# Fitting a nanobody to a methyltransferase DNA-binding domain

How does a binder grip a surface where oily side chains, which favor burial, lie among charged groups that are costly to take out of water? That is the problem posed by a patch of helices and loops on the target, a methylated-DNA-[protein]-cysteine S-methyltransferase DNA binding domain-containing protein from the Terrabacteria group. All structures here are generated by a model, and all outcomes are predicted from them rather than measured.

Target sequence: MDSFFQRVFALVRQIPEGRVATYGQVARMIGEPRKARYVGFAVHQSPGVAGGVPCHRVVFKDGSLAPGFAFGGPEAQRTLLENEGVTFLPDGRVDMKACCWEA

Starting nanobody: QVQLVESGGGSVQAGGSLRLSCAASGSISSIVIMGWFRQAPGKEREGVAALSTKSGRTYYADSVKGRFTVSLDNAKNTVYLQMNSLKPEDTALYYCAAYGFERDSGGRSTYTLYWGQGTQVTVSA

In silico complex, binder last:
Amino acid sequence: MDSFFQRVFALVRQIPEGRVATYGQVARMIGEPRKARYVGFAVHQSPGVAGGVPCHRVVFKDGSLAPGFAFGGPEAQRTLLENEGVTFLPDGRVDMKACCWEA
Amino acid sequence: QVQLVESGGGSVQAGGSLRLSCAASGSISSIVIMGWFRQAPGKEREGVAALSTKSGRTYYADSVKGRFTVSLDNAKNTVYLQMNSLKPEDTALYYCAAYGFERDSGGRSTYTLYWGQGTQVTVSA
Repeated sequence: MDSFFQRVFALVRQIPEGRVATYGQVARMIGEPRKARYVGFAVHQSPGVAGGVPCHRVVFKDGSLAPGFAFGGPEAQRTLLENEGVTFLPDGRVDMKACCWEA
Repeated sequence: QVQLVESGGGSVQAGGSLRLSCAASGSISSIVIMGWFRQAPGKEREGVAALSTKSGRTYYADSVKGRFTVSLDNAKNTVYLQMNSLKPEDTALYYCAAYGFERDSGGRSTYTLYWGQGTQVTVSA
């Protein structure tokens, strides 16, 4: 497994249930602030590759969800987040003020 | 463990309808999303429709929107796919799929994707 992916997965596992982090936030926290796009590549791996990592907790800076999220696209991601207590704005974006992880 | 068993596949002429069923058993309380994928010969597997078991919210691929309806009977733990206005392009092996949500002993959330064996749908011109 790629060591960059391993560092991304290790950080993403720390995101608390009920909270989200942005791709840029994850990239900065693993010491790779210019690699937010590659964080996206890591967290959009098939469920078998990610092995139980809560990749659904990673969202865009504005709280919008991933169009390419695995099974069911952004509605599947929303479902997983709502199951964990994440709240959404009327336009379908995550309420980042309430739910963004402050690590 | 979750087991998924599809039924209702078959052959129909274009413009016809079919209803697929997928019964879930085992650790069914862990299921948070159920839905359908399909795979035509020589093509990649694609998502067709999905439903959140808690909220009832649905998702549809653009190619089936307005023609297919996904629904859930909670009492029977069964998801359905009503397929109307079928086209030859809808011919595929249809798979039921489910996301299971579980907590480990440390309180961490994990997700597992379960698959059925598939049921064939054939739409003739």

Numbering runs sequentially along each chain, without an antibody scheme. At the start, the target's loop residue F71 is surrounded by side chains from the nanobody's framework and its binding loops, CDR1 to CDR3. A nearby target helix presents T79 and L80 among the acidic E75, E82 and E84. Each candidate is made from, and compared with, the parent sequence, meaning the best design so far.

## Candidate 1

What happens when R57L in CDR2 joins Y99Q, S109T and Y111T in CDR3?

Predicted binding is reduced, and the mutations are dropped. In the parent sequence, binder R57 forms salt bridges with target E75 and E82, Y99 touches target F71, and S109 and Y111 supply hydrogen bonds. Removing a charge and aromatic rings together may cost too much, but the candidate cannot be placed reliably, so its contacts are unknown.

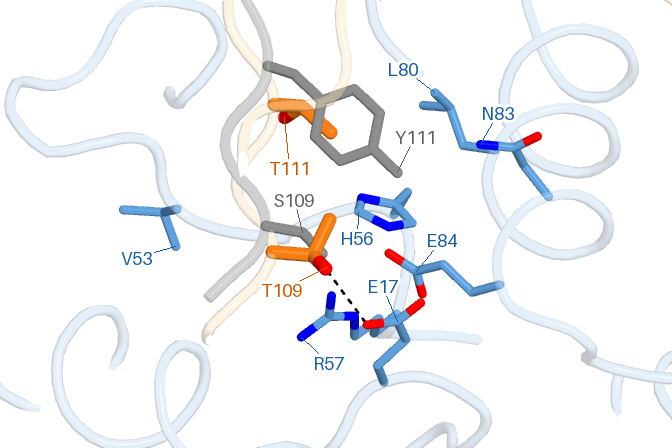
Y111T and S109T, with old side chains gray and new ones orange, near target E17, H56, L80 and E84 in blue. Only one of the repeated predictions is pictured each time, with dashes for its possible hydrogen bonds; the text goes by what most predictions agree on, which may be fewer bonds.

## Candidate 2

What does L113V do in CDR3?

Predicted binding is essentially unchanged, so L113 stays. Leucine reaches target P47 and F71, while the shorter valine keeps only P47. New contacts elsewhere, including binder Y99 with target L80, may offset the loss.

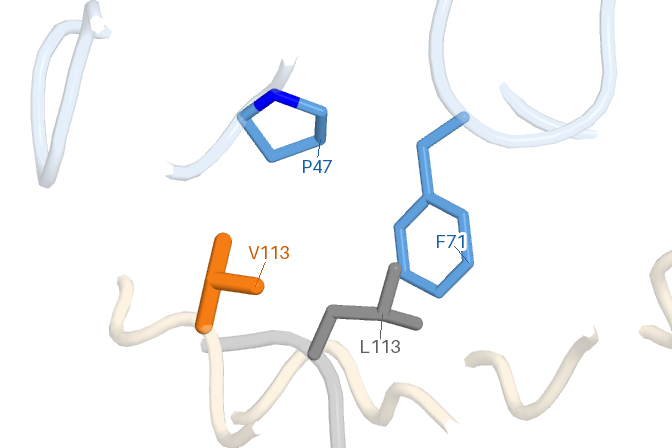
L113V beside target P47 and F71.

## Candidate 3

How does I33L in CDR1 fare alongside Y59Q in CDR2?

The pair comes out far ahead in the prediction and is carried forward. L33 keeps target F71, A76 and T79 but loses L80. Position 59 shifts from target G72 to G73, P74 and E75, where a flexible amide may suit the exposed backbone. Binder S52 also gains a hydrogen bond to target T79. Neither mutation can be credited alone.

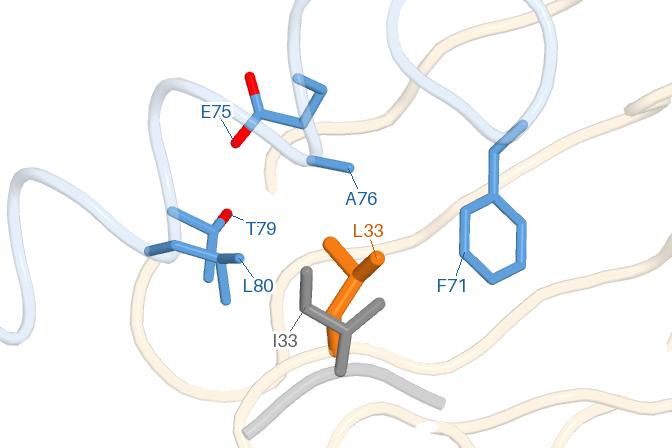
I33L among target F71, A76, T79 and L80.

## Candidate 4

What is the effect of S109L in CDR3?

The predicted effect is positive, and L109 joins the parent sequence. Serine's hydrogen bond to target E17 gives way to leucine resting against the same residue, while binder V32 picks up target N83. An exposed hydrogen bond competes with water, so covering more surface may be worth more here.

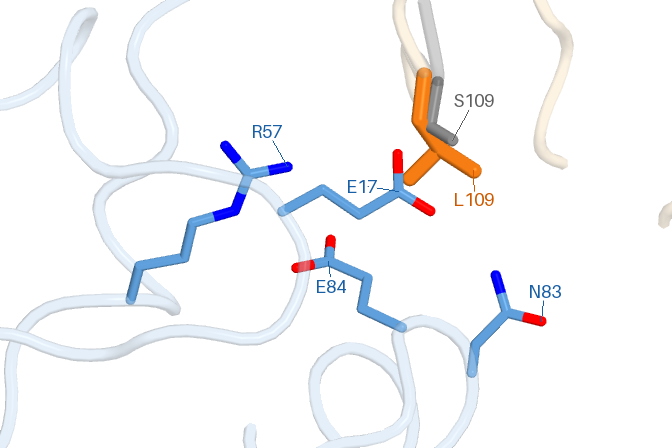
S109L near target E17, R57, N83 and E84.

## Candidate 5

How does the design respond to Q59W in CDR2?

Predicted affinity is about the same, and Q59 is retained. In the current parent sequence, glutamine hydrogen-bonds to the backbone of target F71 and E75. Tryptophan gives up those bonds but lies along the whole stretch from F71 to E75, apparently an even trade.

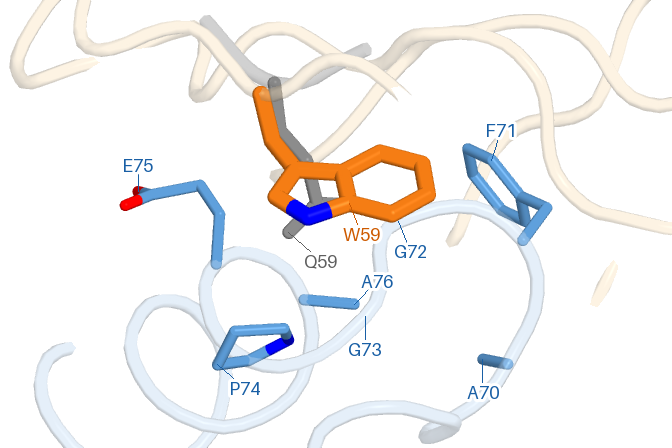
Q59W beside target residues A70 through A76.

## Candidate 6

What comes of combining L33I in CDR1 and Q59W in CDR2 with Y99M and G100R in CDR3?

This candidate outperforms the parent sequence in silico and replaces it. I33 regains target L80, and W59 now hydrogen-bonds to the backbone of target F71 while touching G72, E75 and A76. M99 meets target F71 and L80, as tyrosine did, and position 100 has no stable partner before or after. Closer nonpolar packing may outweigh losses such as the hydrogen bond from binder S52 to target T79, though the individual contributions are unresolved.

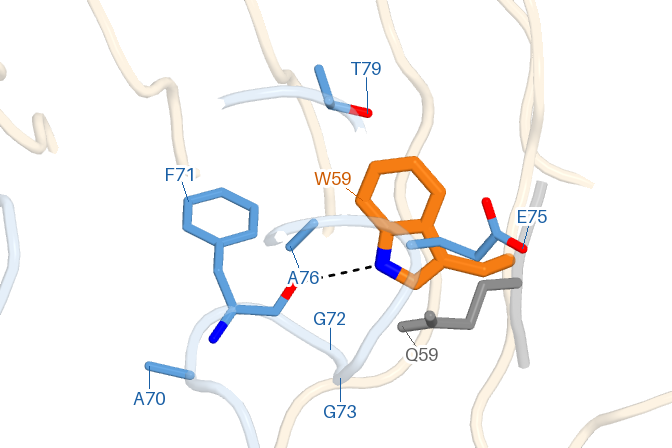
Q59W with target F71, G72, E75 and A76.

## Candidate 7

Where do A98Q, M99V, F101Y and L113K, all in CDR3, leave the design?

It comes out behind in the prediction, and the parent sequence stands. V99 keeps target F71 but loses L80, as does binder I33. K113 brings a charged side chain against target F71, Y101 preserves the contact with target N83, and position 98 remains unengaged. Poorer cover for the hydrophobic patch is a plausible cause.

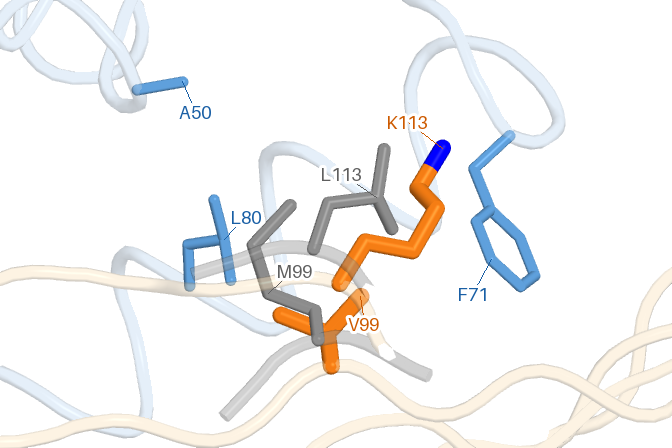
M99V and L113K near target A50, F71 and L80.

## Candidate 8

What if S52A and R57K in CDR2 accompany F101W and Y111W in CDR3?

Predicted affinity is far lower, so none is kept. The original residues line the target helix: S52 meets T79, R57 pairs with E75 and E82, F101 touches N83, and Y111 hydrogen-bonds to N83 and E84. No dependable arrangement emerges for the candidate, so disruption along this helix is only an inference.

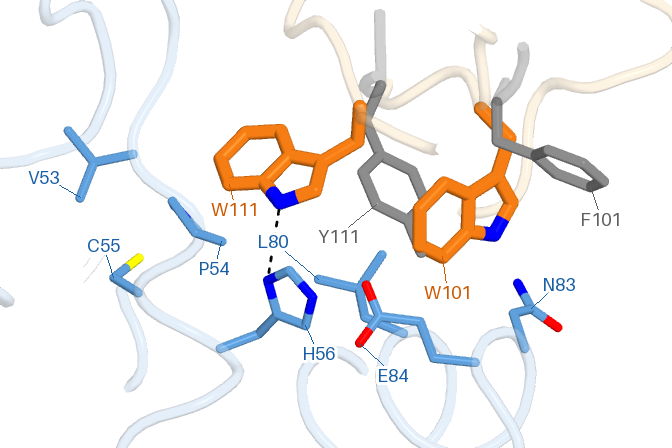
Y111W and F101W near target H56, L80, N83 and E84.

## Candidate 9

How does L113I in CDR3 play out?

Its predicted effect is negative, and leucine remains. Isoleucine still touches target F71 and adds target A50, but binder I33 loses target L80 and binder A50 loses target F71. The altered shape may unsettle neighboring packing. Branching near the backbone is not a sufficient explanation, since valine is tolerated in the starting design.

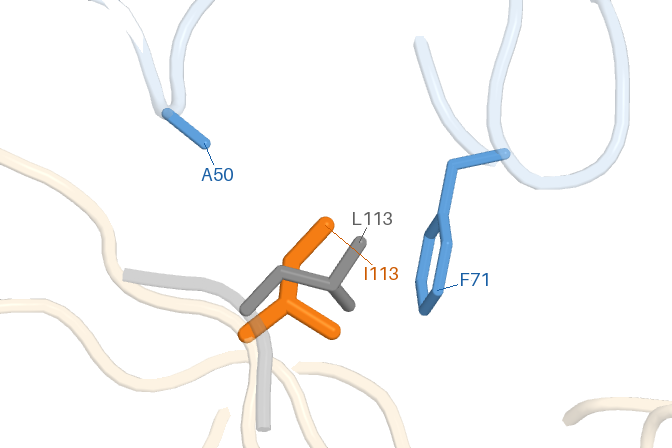
L113I beside target A50 and F71.

## Candidate 10

What follows from W59Y in CDR2 plus M99I, F101K and T110G in CDR3?

The combination underperforms badly in silico and is discarded. Y59 keeps tryptophan's packing partners but lacks its hydrogen bond to the backbone of target F71. I99 loses target L80, and K101 only grazes target N83, which also loses its hydrogen bond with binder Y111. Position 110 makes no lasting contact either way. The losses probably add up.

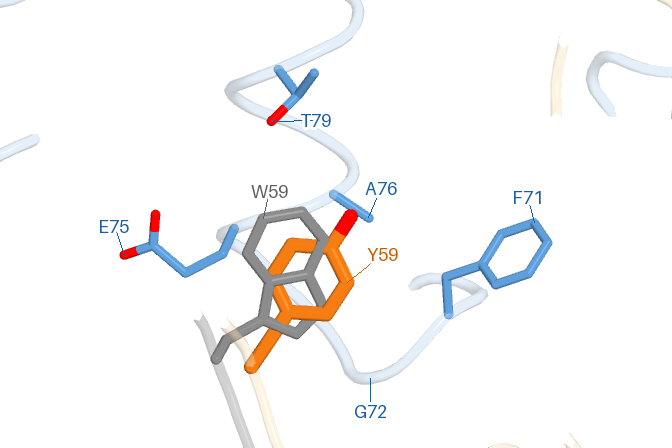
W59Y near target F71, G72, E75 and A76.

## Candidate 11

What does F101L in CDR3 do on its own?

Predicted binding is sharply reduced, so F101 stays. Phenylalanine lies against target N83, which leucine scarcely reaches. Other contacts rearrange, with binder V32 moving from target N83 to T79. The broad, flat ring probably both covers the asparagine and supports nearby packing.

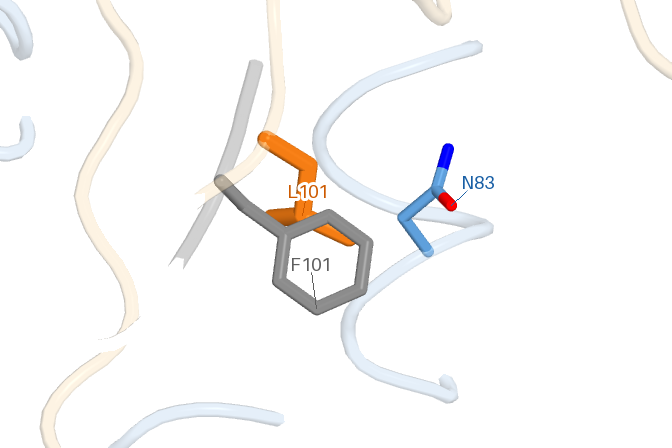
F101L beside target N83.

## Candidate 12

How do W59Y in CDR2 and Y111Q in CDR3 perform together?

They come out far behind in the prediction and are set aside. The pair removes the tryptophan that bonds to the target backbone, along with a tyrosine that covers target V49 and L80 while bonding to N83 and E84. Glutamine probably cannot fill tyrosine's mixed role, but the modelled complex is too uncertain to show what replaces these contacts.

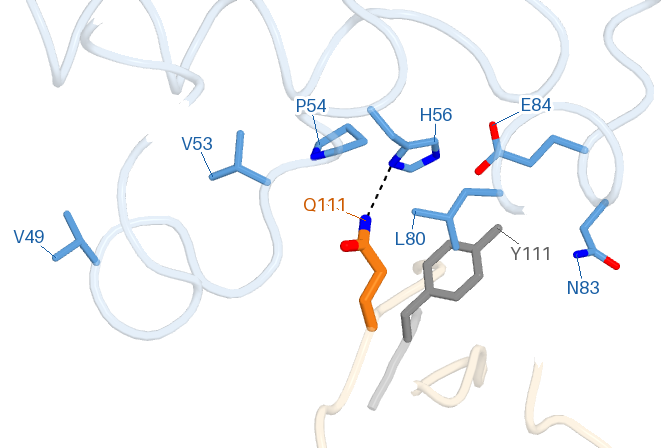
Y111Q among target V49, L80, N83 and E84.

## Candidate 13

What is the result of I33G in CDR1?

The predicted effect is strongly negative, and I33 is kept. Isoleucine spans target F71, A76, T79 and L80, whereas glycine merely brushes G72 and the nanobody settles in a different orientation. This suggests that the side chain helps seat the binder between the target's loop and helix.

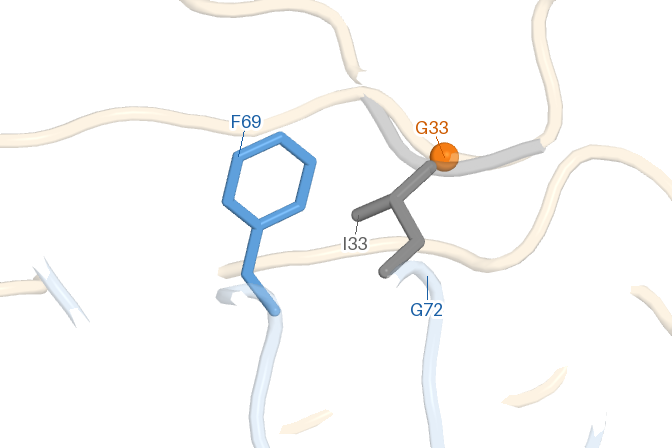
I33G near target F69 and G72, with the old binder laid onto the new pose.

## Candidate 14

What about S52F, K54R and R57S in CDR2, with F101K in CDR3?

Predicted affinity is much lower, leaving the parent sequence in place. F52 extends from target T79 to G72, E75 and A76, while R54 and K101 bond to the backbone of target E82 and N83, respectively. However, the salt bridges of binder R57 vanish, as do the F101 ring and the W59 hydrogen bond. The new contacts appear unable to repay those losses.

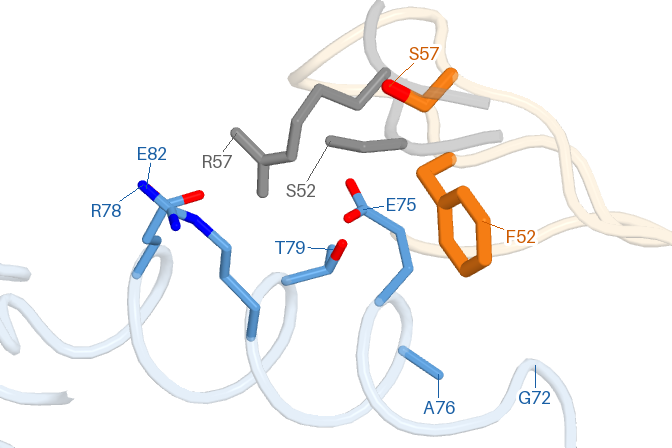
S52F and R57S near target E75, R78, T79 and E82.

## Candidate 15

Where does I33V in CDR1 land?

It underperforms in silico and is not adopted. Valine holds target F71, A76 and T79 but falls short of L80, and binder W59 loses its backbone hydrogen bond. L33 also lacks the L80 contact in candidate 3, so the cost may come from valine's smaller volume and the shifts around it as well.

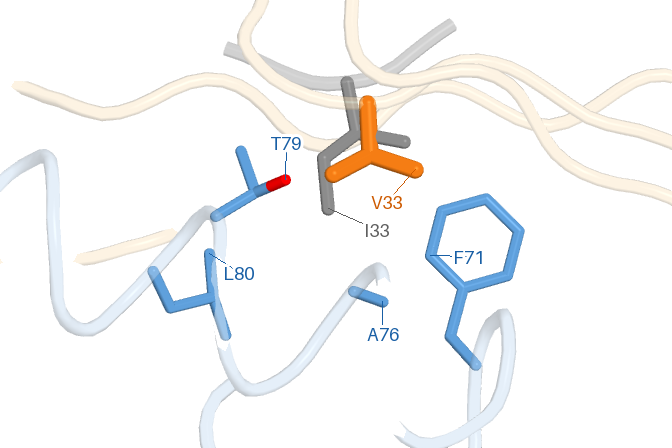
I33V among target F71, A76, T79 and L80.

## Candidate 16

What happens with I33L and G35S in CDR1, S52Y in CDR2 and L113M in CDR3?

Predicted binding is greatly reduced, and the set is rejected. In the parent sequence, I33 and L113 contact target F71, G35 sits just within its reach, and S52 meets target T79. Larger residues at 35 and 52 could crowd the interface, but there is no trustworthy placement to confirm this.

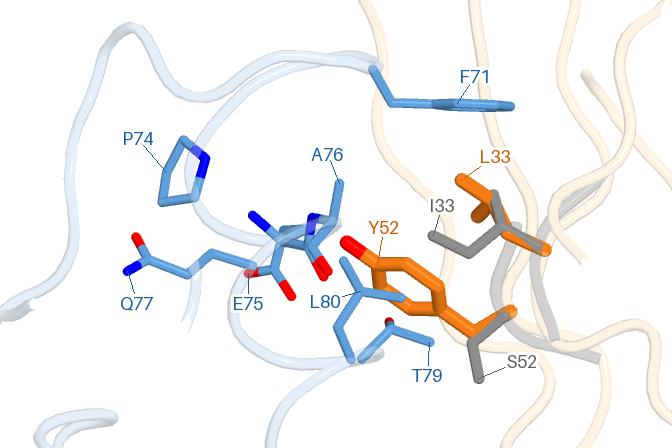
I33L and S52Y near target F71, E75, A76 and T79, with the variant laid onto the earlier design's pose.

## The resulting design

Candidate 6 is the best overall, far ahead of the start in the prediction and with a confidently modelled interface. It carries Y59W, Y99M, G100R and S109L, with position 33 back at isoleucine.

Final sequence: QVQLVESGGGSVQAGGSLRLSCAASGSISSIVIMGWFRQAPGKEREGVAALSTKSGRTWYADSVKGRFTVSLDNAKNTVYLQMNSLKPEDTALYYCAAMRFERDSGGRLTYTLYWGQGTQVTVSA

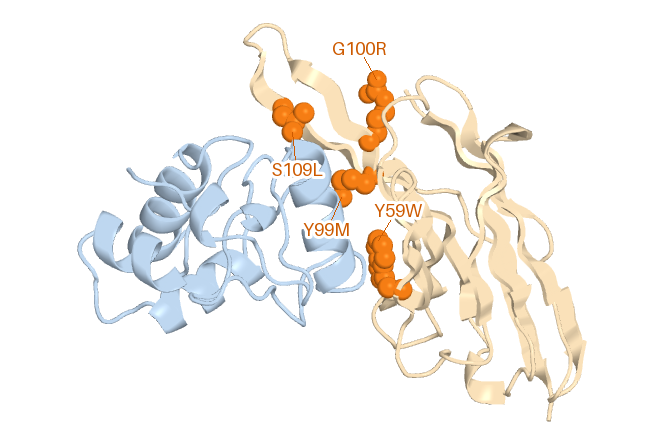
The final complex, with the target pale blue, the binder pale orange and side chains that differ from the start as orange spheres.

## What does this target want from a binder?

The predictions favor a nonpolar enclosure for target F71, built from binder I33, F37, A50, A97, M99 and L113, with I33 and M99 also reaching target L80. Single mutations support isoleucine over valine or glycine at 33, phenylalanine over leucine at 101, leucine over serine at 109, and leucine over isoleucine at 113.

Around this core, the favored designs give polar groups partners. Tryptophan or glutamine at 59 bonds to the target backbone, binder R57 pairs with target E75 and E82, R103 pairs with target E17, and Y111 bonds to target N83 and E84. The roles of the arginines and Y111 are not tested in isolation.

The predictions disfavor shrinking the side chains at 33 and 101. They also disfavor combinations that put charge against target F71, pull position 99 away from target L80, or strip the salt bridges and hydrogen bonds along the acidic helix, even when new contacts appear elsewhere.